# Designing a minibinder against single-stranded DNA-binding protein

A tyrosine lies among hydrophobic side chains on the target's strands, with two glutamates close by. The target is single-stranded DNA-binding protein from Gemmatimonadota, and the binder is a 70-residue minibinder.

Target sequence: MSRCLNKATLIGYLGADPEIRTISSGARVAQFSVGTTRRWEGRDGTPREKTQWHRVLVWDTLPATFGLVEKYLRKGDRVYVEGEIDYRSYETDPGDTRWTTEIKASEVLGAGNAAERDGERPRSTGRQPQAPAQEQVPALPL

Starting binder: GPPTIRVFVPDKNGKIVPVDVPMPPLPGAPPPNAPEGVAEAYYRKNPKDRRIFERRRRLAIEFARVLLSQ

Computed backbone of the complex, before any changes:
Amino acid sequence: MSRCLNKATLIGYLGADPEIRTISSGARVAQFSVGTTRRWEGRDGTPREKTQWHRVLVWDTLPATFGLVEKYLRKGDRVYVEGEIDYRSYETDPGDTRWTTEIKASEVLGAGNAAERDGERPRSTGRQPQAPAQEQVPALPL
Amino acid sequence: GPPTIRVFVPDKNGKIVPVDVPMPPLPGAPPPNAPEGVAEAYYRKNPKDRRIFERRRRLAIEFARVLLSQ
Repeated sequence: MSRCLNKATLIGYLGADPEIRTISSGARVAQFSVGTTRRWEGRDGTPREKTQWHRVLVWDTLPATFGLVEKYLRKGDRVYVEGEIDYRSYETDPGDTRWTTEIKASEVLGAGNAAERDGERPRSTGRQPQAPAQEQVPALPL
Repeated sequence: GPPTIRVFVPDKNGKIVPVDVPMPPLPGAPPPNAPEGVAEAYYRKNPKDRRIFERRRRLAIEFARVLLSQ
């Protein structure tokens, strides 16, 4: 088997609370989107920005990481994610093939404010990016 | 709350401040609040877990630096 490297690293914000699914085999997967914002100056001097959303999966084959995501990650939390890039296709109807890009996480370091939320009042800090609505994508078995 | 690792990183003004970064636990490893020598003794006897922990500590530092630069 040839050796290769497939690695992505993301630091960003969760767009919504993680979604937990159980597939037919009984395996569980946590799904969430991580938003990353790039800012630059246009040639005319105008400030520009672009937010991209990355679909992340954490399978229960990593039970400690899955537990962190399931129990503690919430919309708006900052997160560190490391994993591998996976391109998947699926059909919505016969002949209607859709493609998605996913990050199968191997490391997740968590929410900077999770401990504070457990015992504190809601924070009054600034705004967080808003995620676009996400297409529903079926989880594939491991 | 989740188990956390405390790292010390410069904020946007260059002041070194602590940041607590939630991380997945290592099965069998002592918690972050274990008595001082317990963690050292464990990792001395468990070098594979030490490597995982040290790598995660470096990732936590990288994450914390980004958190404070924004």

The structures here are computer models, and every effect on binding is predicted from them rather than measured.

That tyrosine is target Y80, and the glutamates are E82 and E107. The binder's second helix lies across this surface, while its second strand meets target L109, G110 and A111. Each round mutates the running best, initially the starting binder.

## Round 1: F63L

What happens when leucine replaces binder F63 in the second helix?

Result: Predicted affinity decreases, and F63 stays. The phenylalanine rests against target I11, R78, V79, Y80, L109 and G110, whereas the mutant cannot be placed reliably. Leucine is probably too small to cover this broad patch.

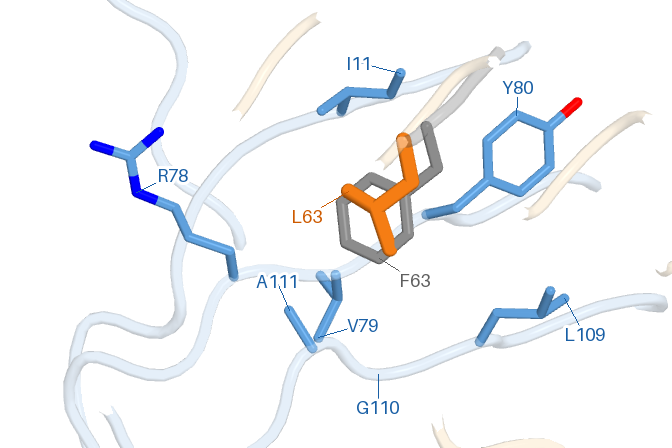
F63L, with the old side chain gray, the new one orange and target residues blue, including I11, Y80 and L109. Throughout, dashed lines are the polar contacts of just the one model drawn; the discussion ignores those that don't recur across predictions.

## Round 2: L59F

How does phenylalanine fare in place of binder L59, one helical turn earlier?

Result: The predicted effect is strongly negative, so L59 remains. Leucine contacts target Y80 and E107, but the mutant has no dependable binding mode. A rigid ring may fit poorly where a slimmer side chain can settle.

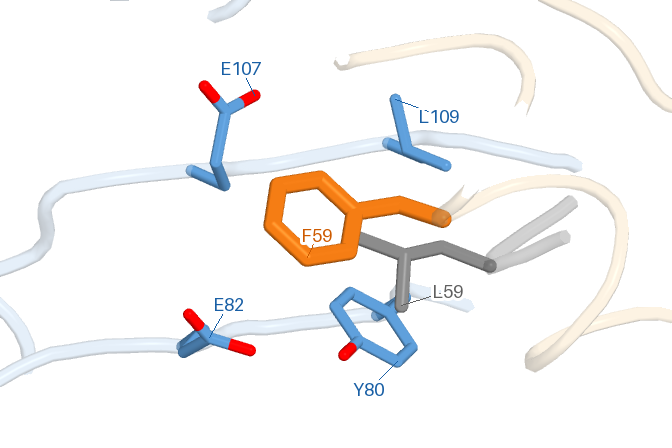
L59F beside target Y80, E82, E107 and L109.

## Round 3: F63Q

What does glutamine do at binder position 63?

Result: Computed binding goes down sharply, and the mutation is dropped. No convincing complex emerges. With both leucine and glutamine falling short, the patch around target I11 and Y80 seems to prefer a large, flat, nonpolar group.

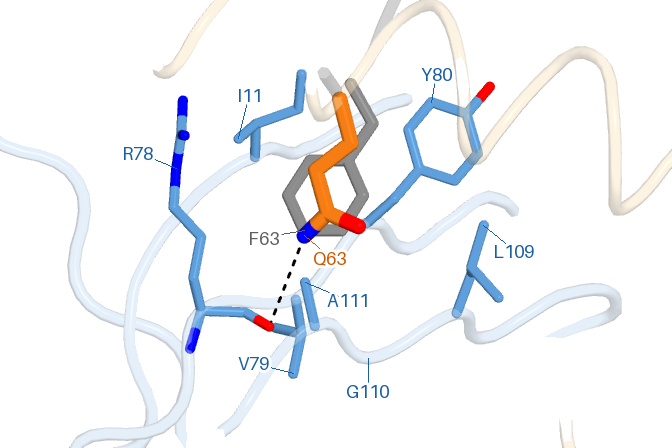
F63Q with target residues including I11, R78, Y80 and L109.

## Round 4: R56N

What follows when binder R56, in the second helix, becomes asparagine?

Result: The mutation is predicted to be highly deleterious and is discarded. Arginine forms a salt bridge with target E107, while the mutant's placement is uncertain. Short, uncharged asparagine presumably cannot replace that pairing.

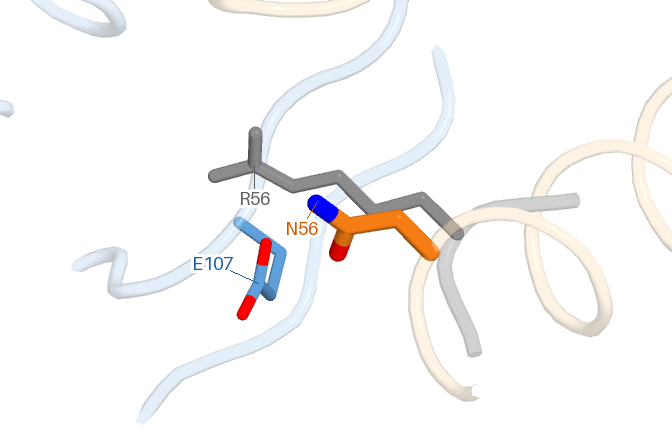
R56N beside target E107.

## Round 5: A60K

How does lysine compare with alanine at position 60 of the same helix?

Result: It underperforms badly in silico, so A60 stays. Alanine only grazes target L109, and the lysine variant has no reliable docked arrangement. There may be little room for a long side chain here.

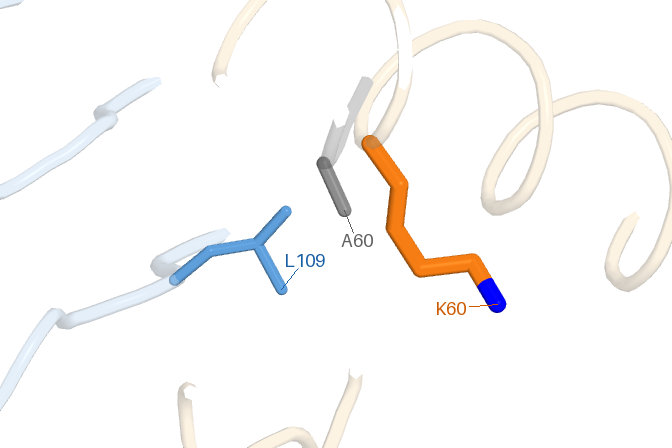
A60K beside target L109.

## Round 6: F8Q

What happens when binder F8, in the first strand, becomes glutamine?

Result: Predicted affinity increases, and F8Q joins the running best. Neither residue touches the target consistently. Elsewhere, binder G1 loses a backbone hydrogen bond to target D118, and binder P2 loses contact with target L68. These changes do not explain the gain.

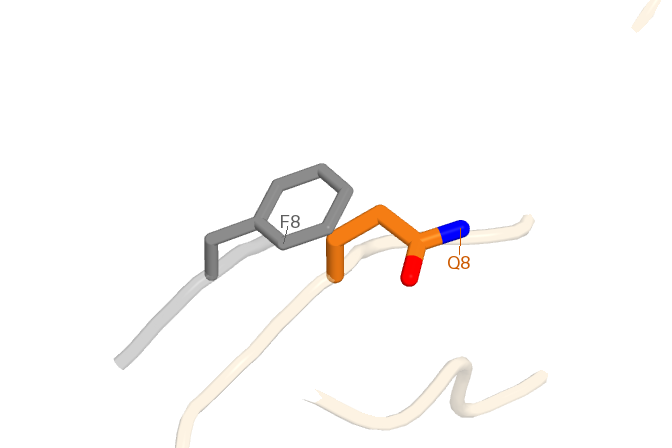
F8Q, with no target residue near enough to draw.

## Round 7: A60Y

What does tyrosine do at position 60 in the binder's second helix?

Result: Computed binding goes down steeply, and alanine is kept. Where alanine merely brushes target L109, tyrosine contacts L109 and G110 and hydrogen-bonds to the G110 backbone. The binder shifts, gaining contacts such as a hydrogen bond from its R56 to target T65. However, binder V21 leaves target L109, P24 leaves target A64, and P22 loses its backbone bond to G110. Bulk at position 60 appears to displace the second strand.

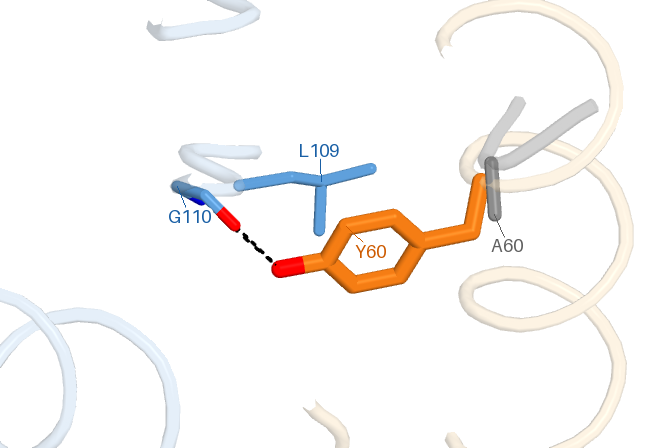
A60Y with target L109 and G110.

## Round 8: T4S

How does serine fare in place of binder T4, in the first strand?

Result: The mutation is predicted to be neutral and is not kept. Neither residue makes a lasting target contact, so the lost methyl group probably matters little.

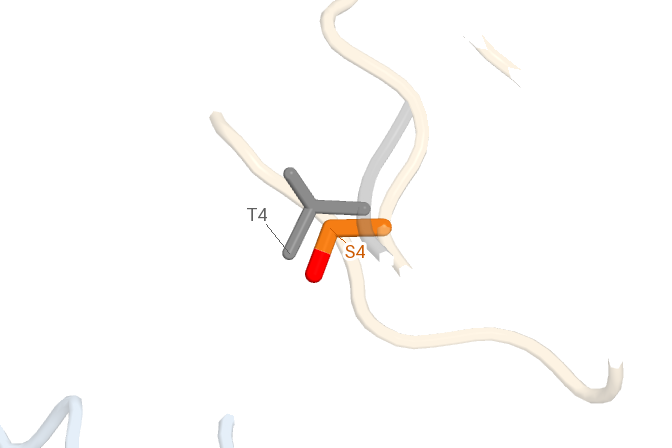
T4S, with no target residue close enough to show.

## Round 9: F63L

What does leucine at binder helix position 63 do with F8Q present?

Result: The predicted effect is strongly negative, and F63 remains. The ring's patch now also includes target A111, and the mutant again lacks a trustworthy placement. Hydrophobicity alone seems insufficient here.

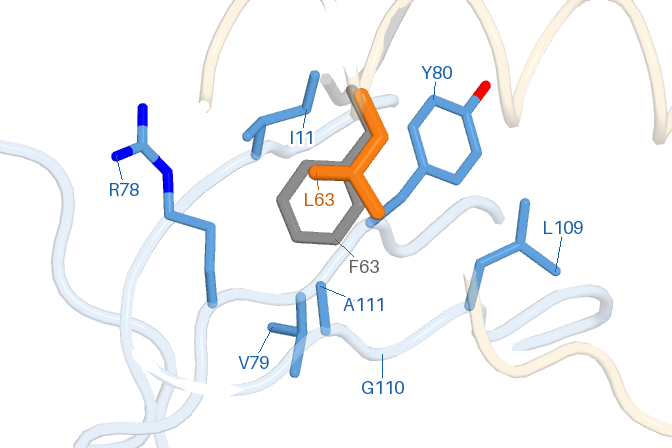
F63L with target residues including I11, Y80, L109 and A111.

## Round 10: P22W

What follows when tryptophan replaces binder P22, in the second strand?

Result: Computed binding goes up greatly, and P22W enters the running best. Like proline, tryptophan contacts target G110 and A111 and forms a backbone hydrogen bond with G110. It also reaches target Y72, L73, D77 and G112. The wider footprint need not be the cause: proline constrains the backbone, and an aromatic residue may simply suit this strand better.

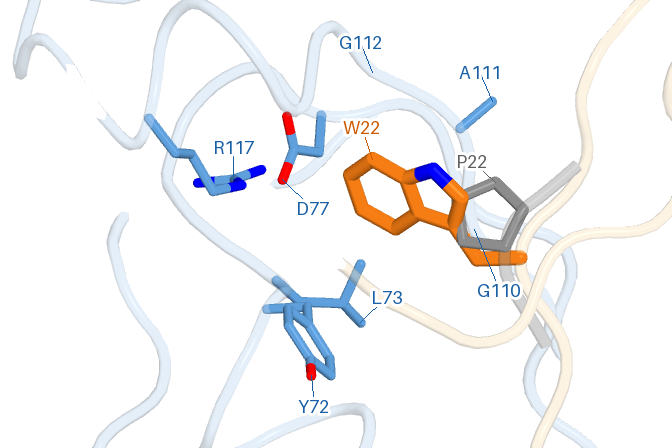
P22W with target residues including Y72, L73, D77 and G110.

## Round 11: L59K

How does lysine compare with leucine at binder helix position 59?

Result: Predicted affinity is about unchanged, so L59 stays. Lysine preserves the contact with target Y80 and adds salt bridges to E82 and E107. Meanwhile, binder R55 loses its bridge to E82 and its proximity to the like-charged target K7, and binder R56 lies less snugly against E107. Gains and losses plausibly cancel.

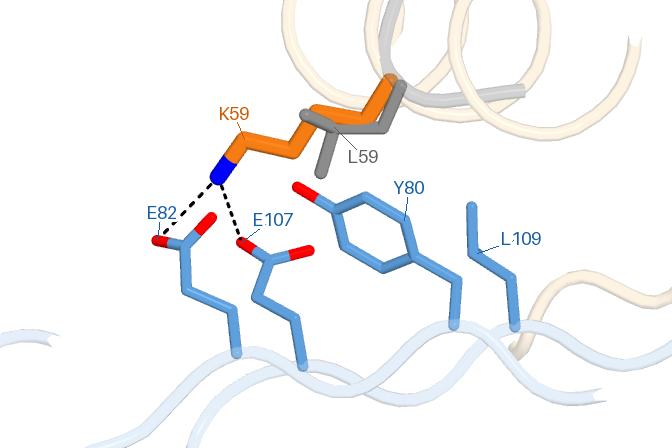
L59K beside target Y80, E82, E107 and L109.

## Round 12: V66M

What happens when binder V66, late in the second helix, becomes methionine?

Result: The predicted effect is negligible, and valine is retained. Both residues touch target I11, and the longer chain finds no new partner.

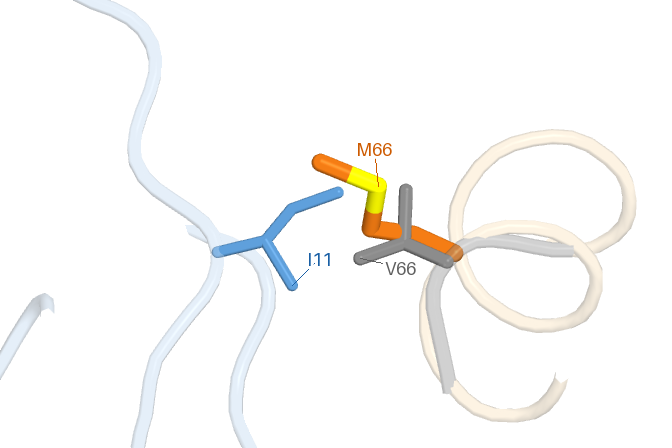
V66M beside target I11.

## Round 13: P2N

What does asparagine do in place of P2, in the binder's opening loop?

Result: Computed binding holds steady, and P2 stays. Asparagine gives up proline's contact with target Y72, but binder P3 takes it over, which may compensate.

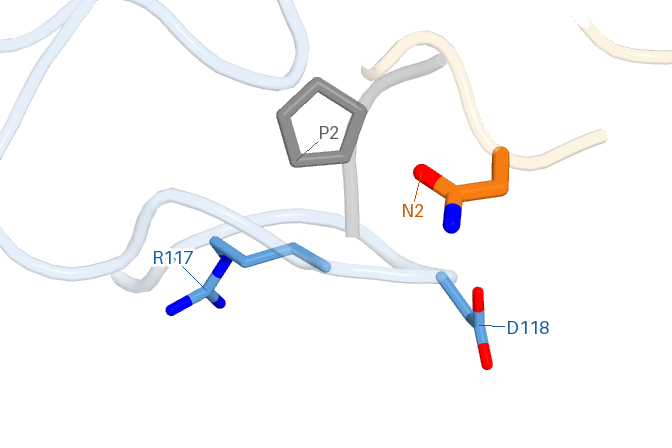
P2N, with the old binder laid onto the new pose and target R117 and D118 drawn.

## Round 14: R56K

How does lysine fare in place of R56 in the binder's second helix?

Result: The two perform similarly in silico, and arginine remains. Lysine loses the close packing against target E107 but keeps the salt bridge. Set beside R56N, this suggests that a positive charge with enough reach is what counts.

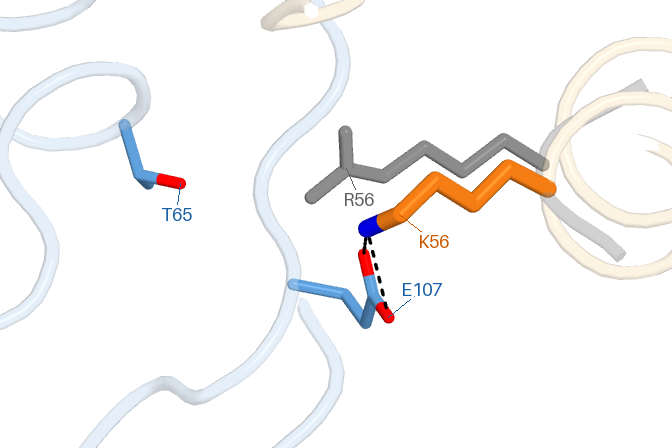
R56K with target T65 and E107.

## Round 15: P2K

What follows when lysine occupies binder loop position 2?

Result: The mutation is predicted to be neutral and is not adopted. Lysine touches target Y72 as proline does. Binder P3 gains contacts with target L68 and Y72 while binder W22 loses Y72, apparently an even trade.

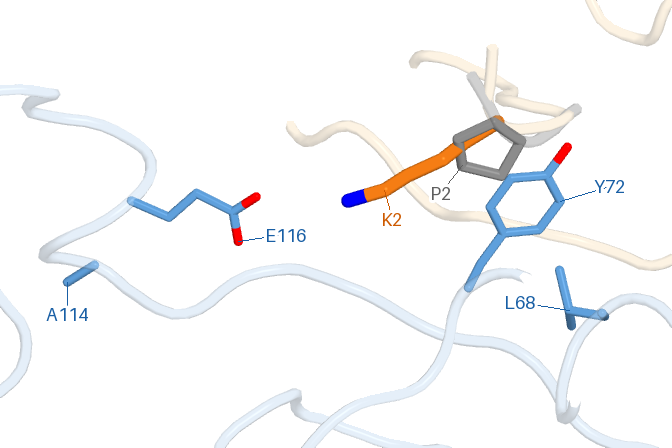
P2K with target L68, Y72, A114 and E116.

## Round 16: T4S

What does T4S, in the binder's first strand, do with W22 present?

Result: Predicted affinity again hardly moves, and T4 stays. Neither side chain engages the target consistently.

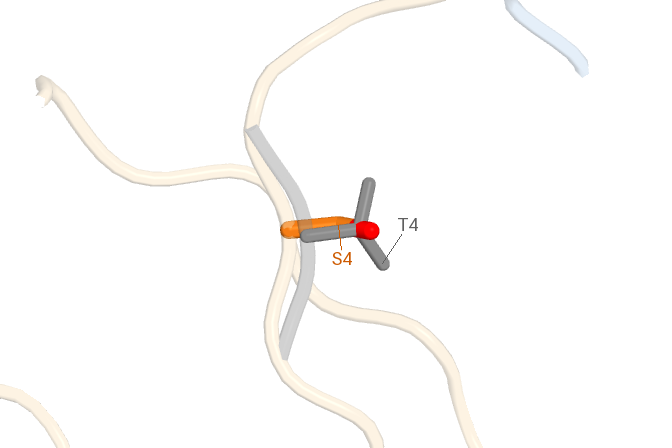
T4S, with no target residue within drawing range.

## Round 17: W22H

How does histidine compare with tryptophan at binder strand position 22?

Result: Computed binding is about the same, and W22 is kept. Histidine retains the backbone bond to target G110 and the contacts with G110 and A111, but loses Y72, L73, D77 and G112. Its contacts match proline's, so footprint alone does not explain the gain in round 10. Aromatic character or the removal of proline may matter more.

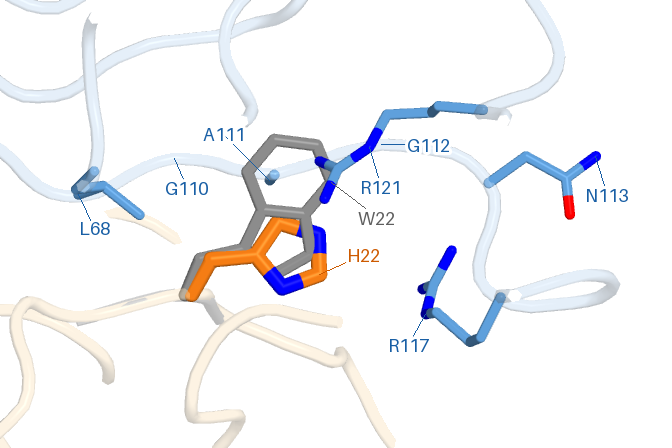
W22H with target residues including L68, G110, A111 and G112.

## The overall best

The best design carries F8Q+P22W and far outperforms the starting binder in silico, with a confidently modelled interface.

Final binder: GPPTIRVQVPDKNGKIVPVDVWMPPLPGAPPPNAPEGVAEAYYRKNPKDRRIFERRRRLAIEFARVLLSQ

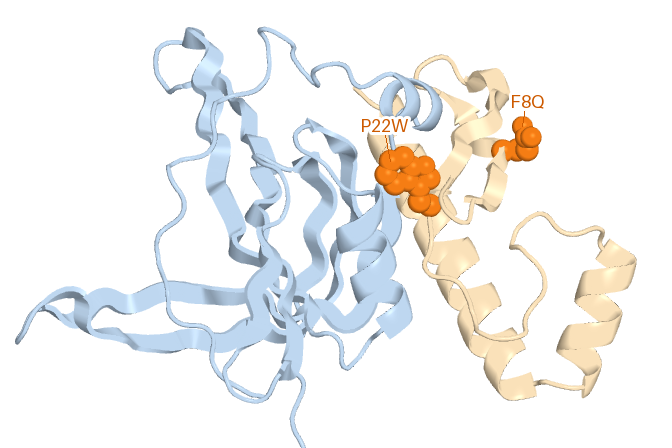
The final complex, with the target pale blue, the binder pale orange and the F8Q+P22W side chains as orange spheres.

## What this target wants

The predictions favor a helix that presents phenylalanine at binder position 63 to the patch around target I11, Y80 and L109, and arginine or lysine at 56 to target E107. Binder position 59 accepts leucine or lysine against target Y80, and 66 accepts valine or methionine against target I11. Alanine fares best of the residues tried at binder position 60.

On the second strand, the predictions favor tryptophan or histidine at 22, with its backbone bonded to target G110. Glutamine is preferred to phenylalanine at binder position 8 for reasons the contacts do not reveal, while positions 2 and 4 tolerate the mutations tried.

The models argue against leucine or glutamine at 63, asparagine at 56, phenylalanine at 59, large side chains at 60 and proline at 22.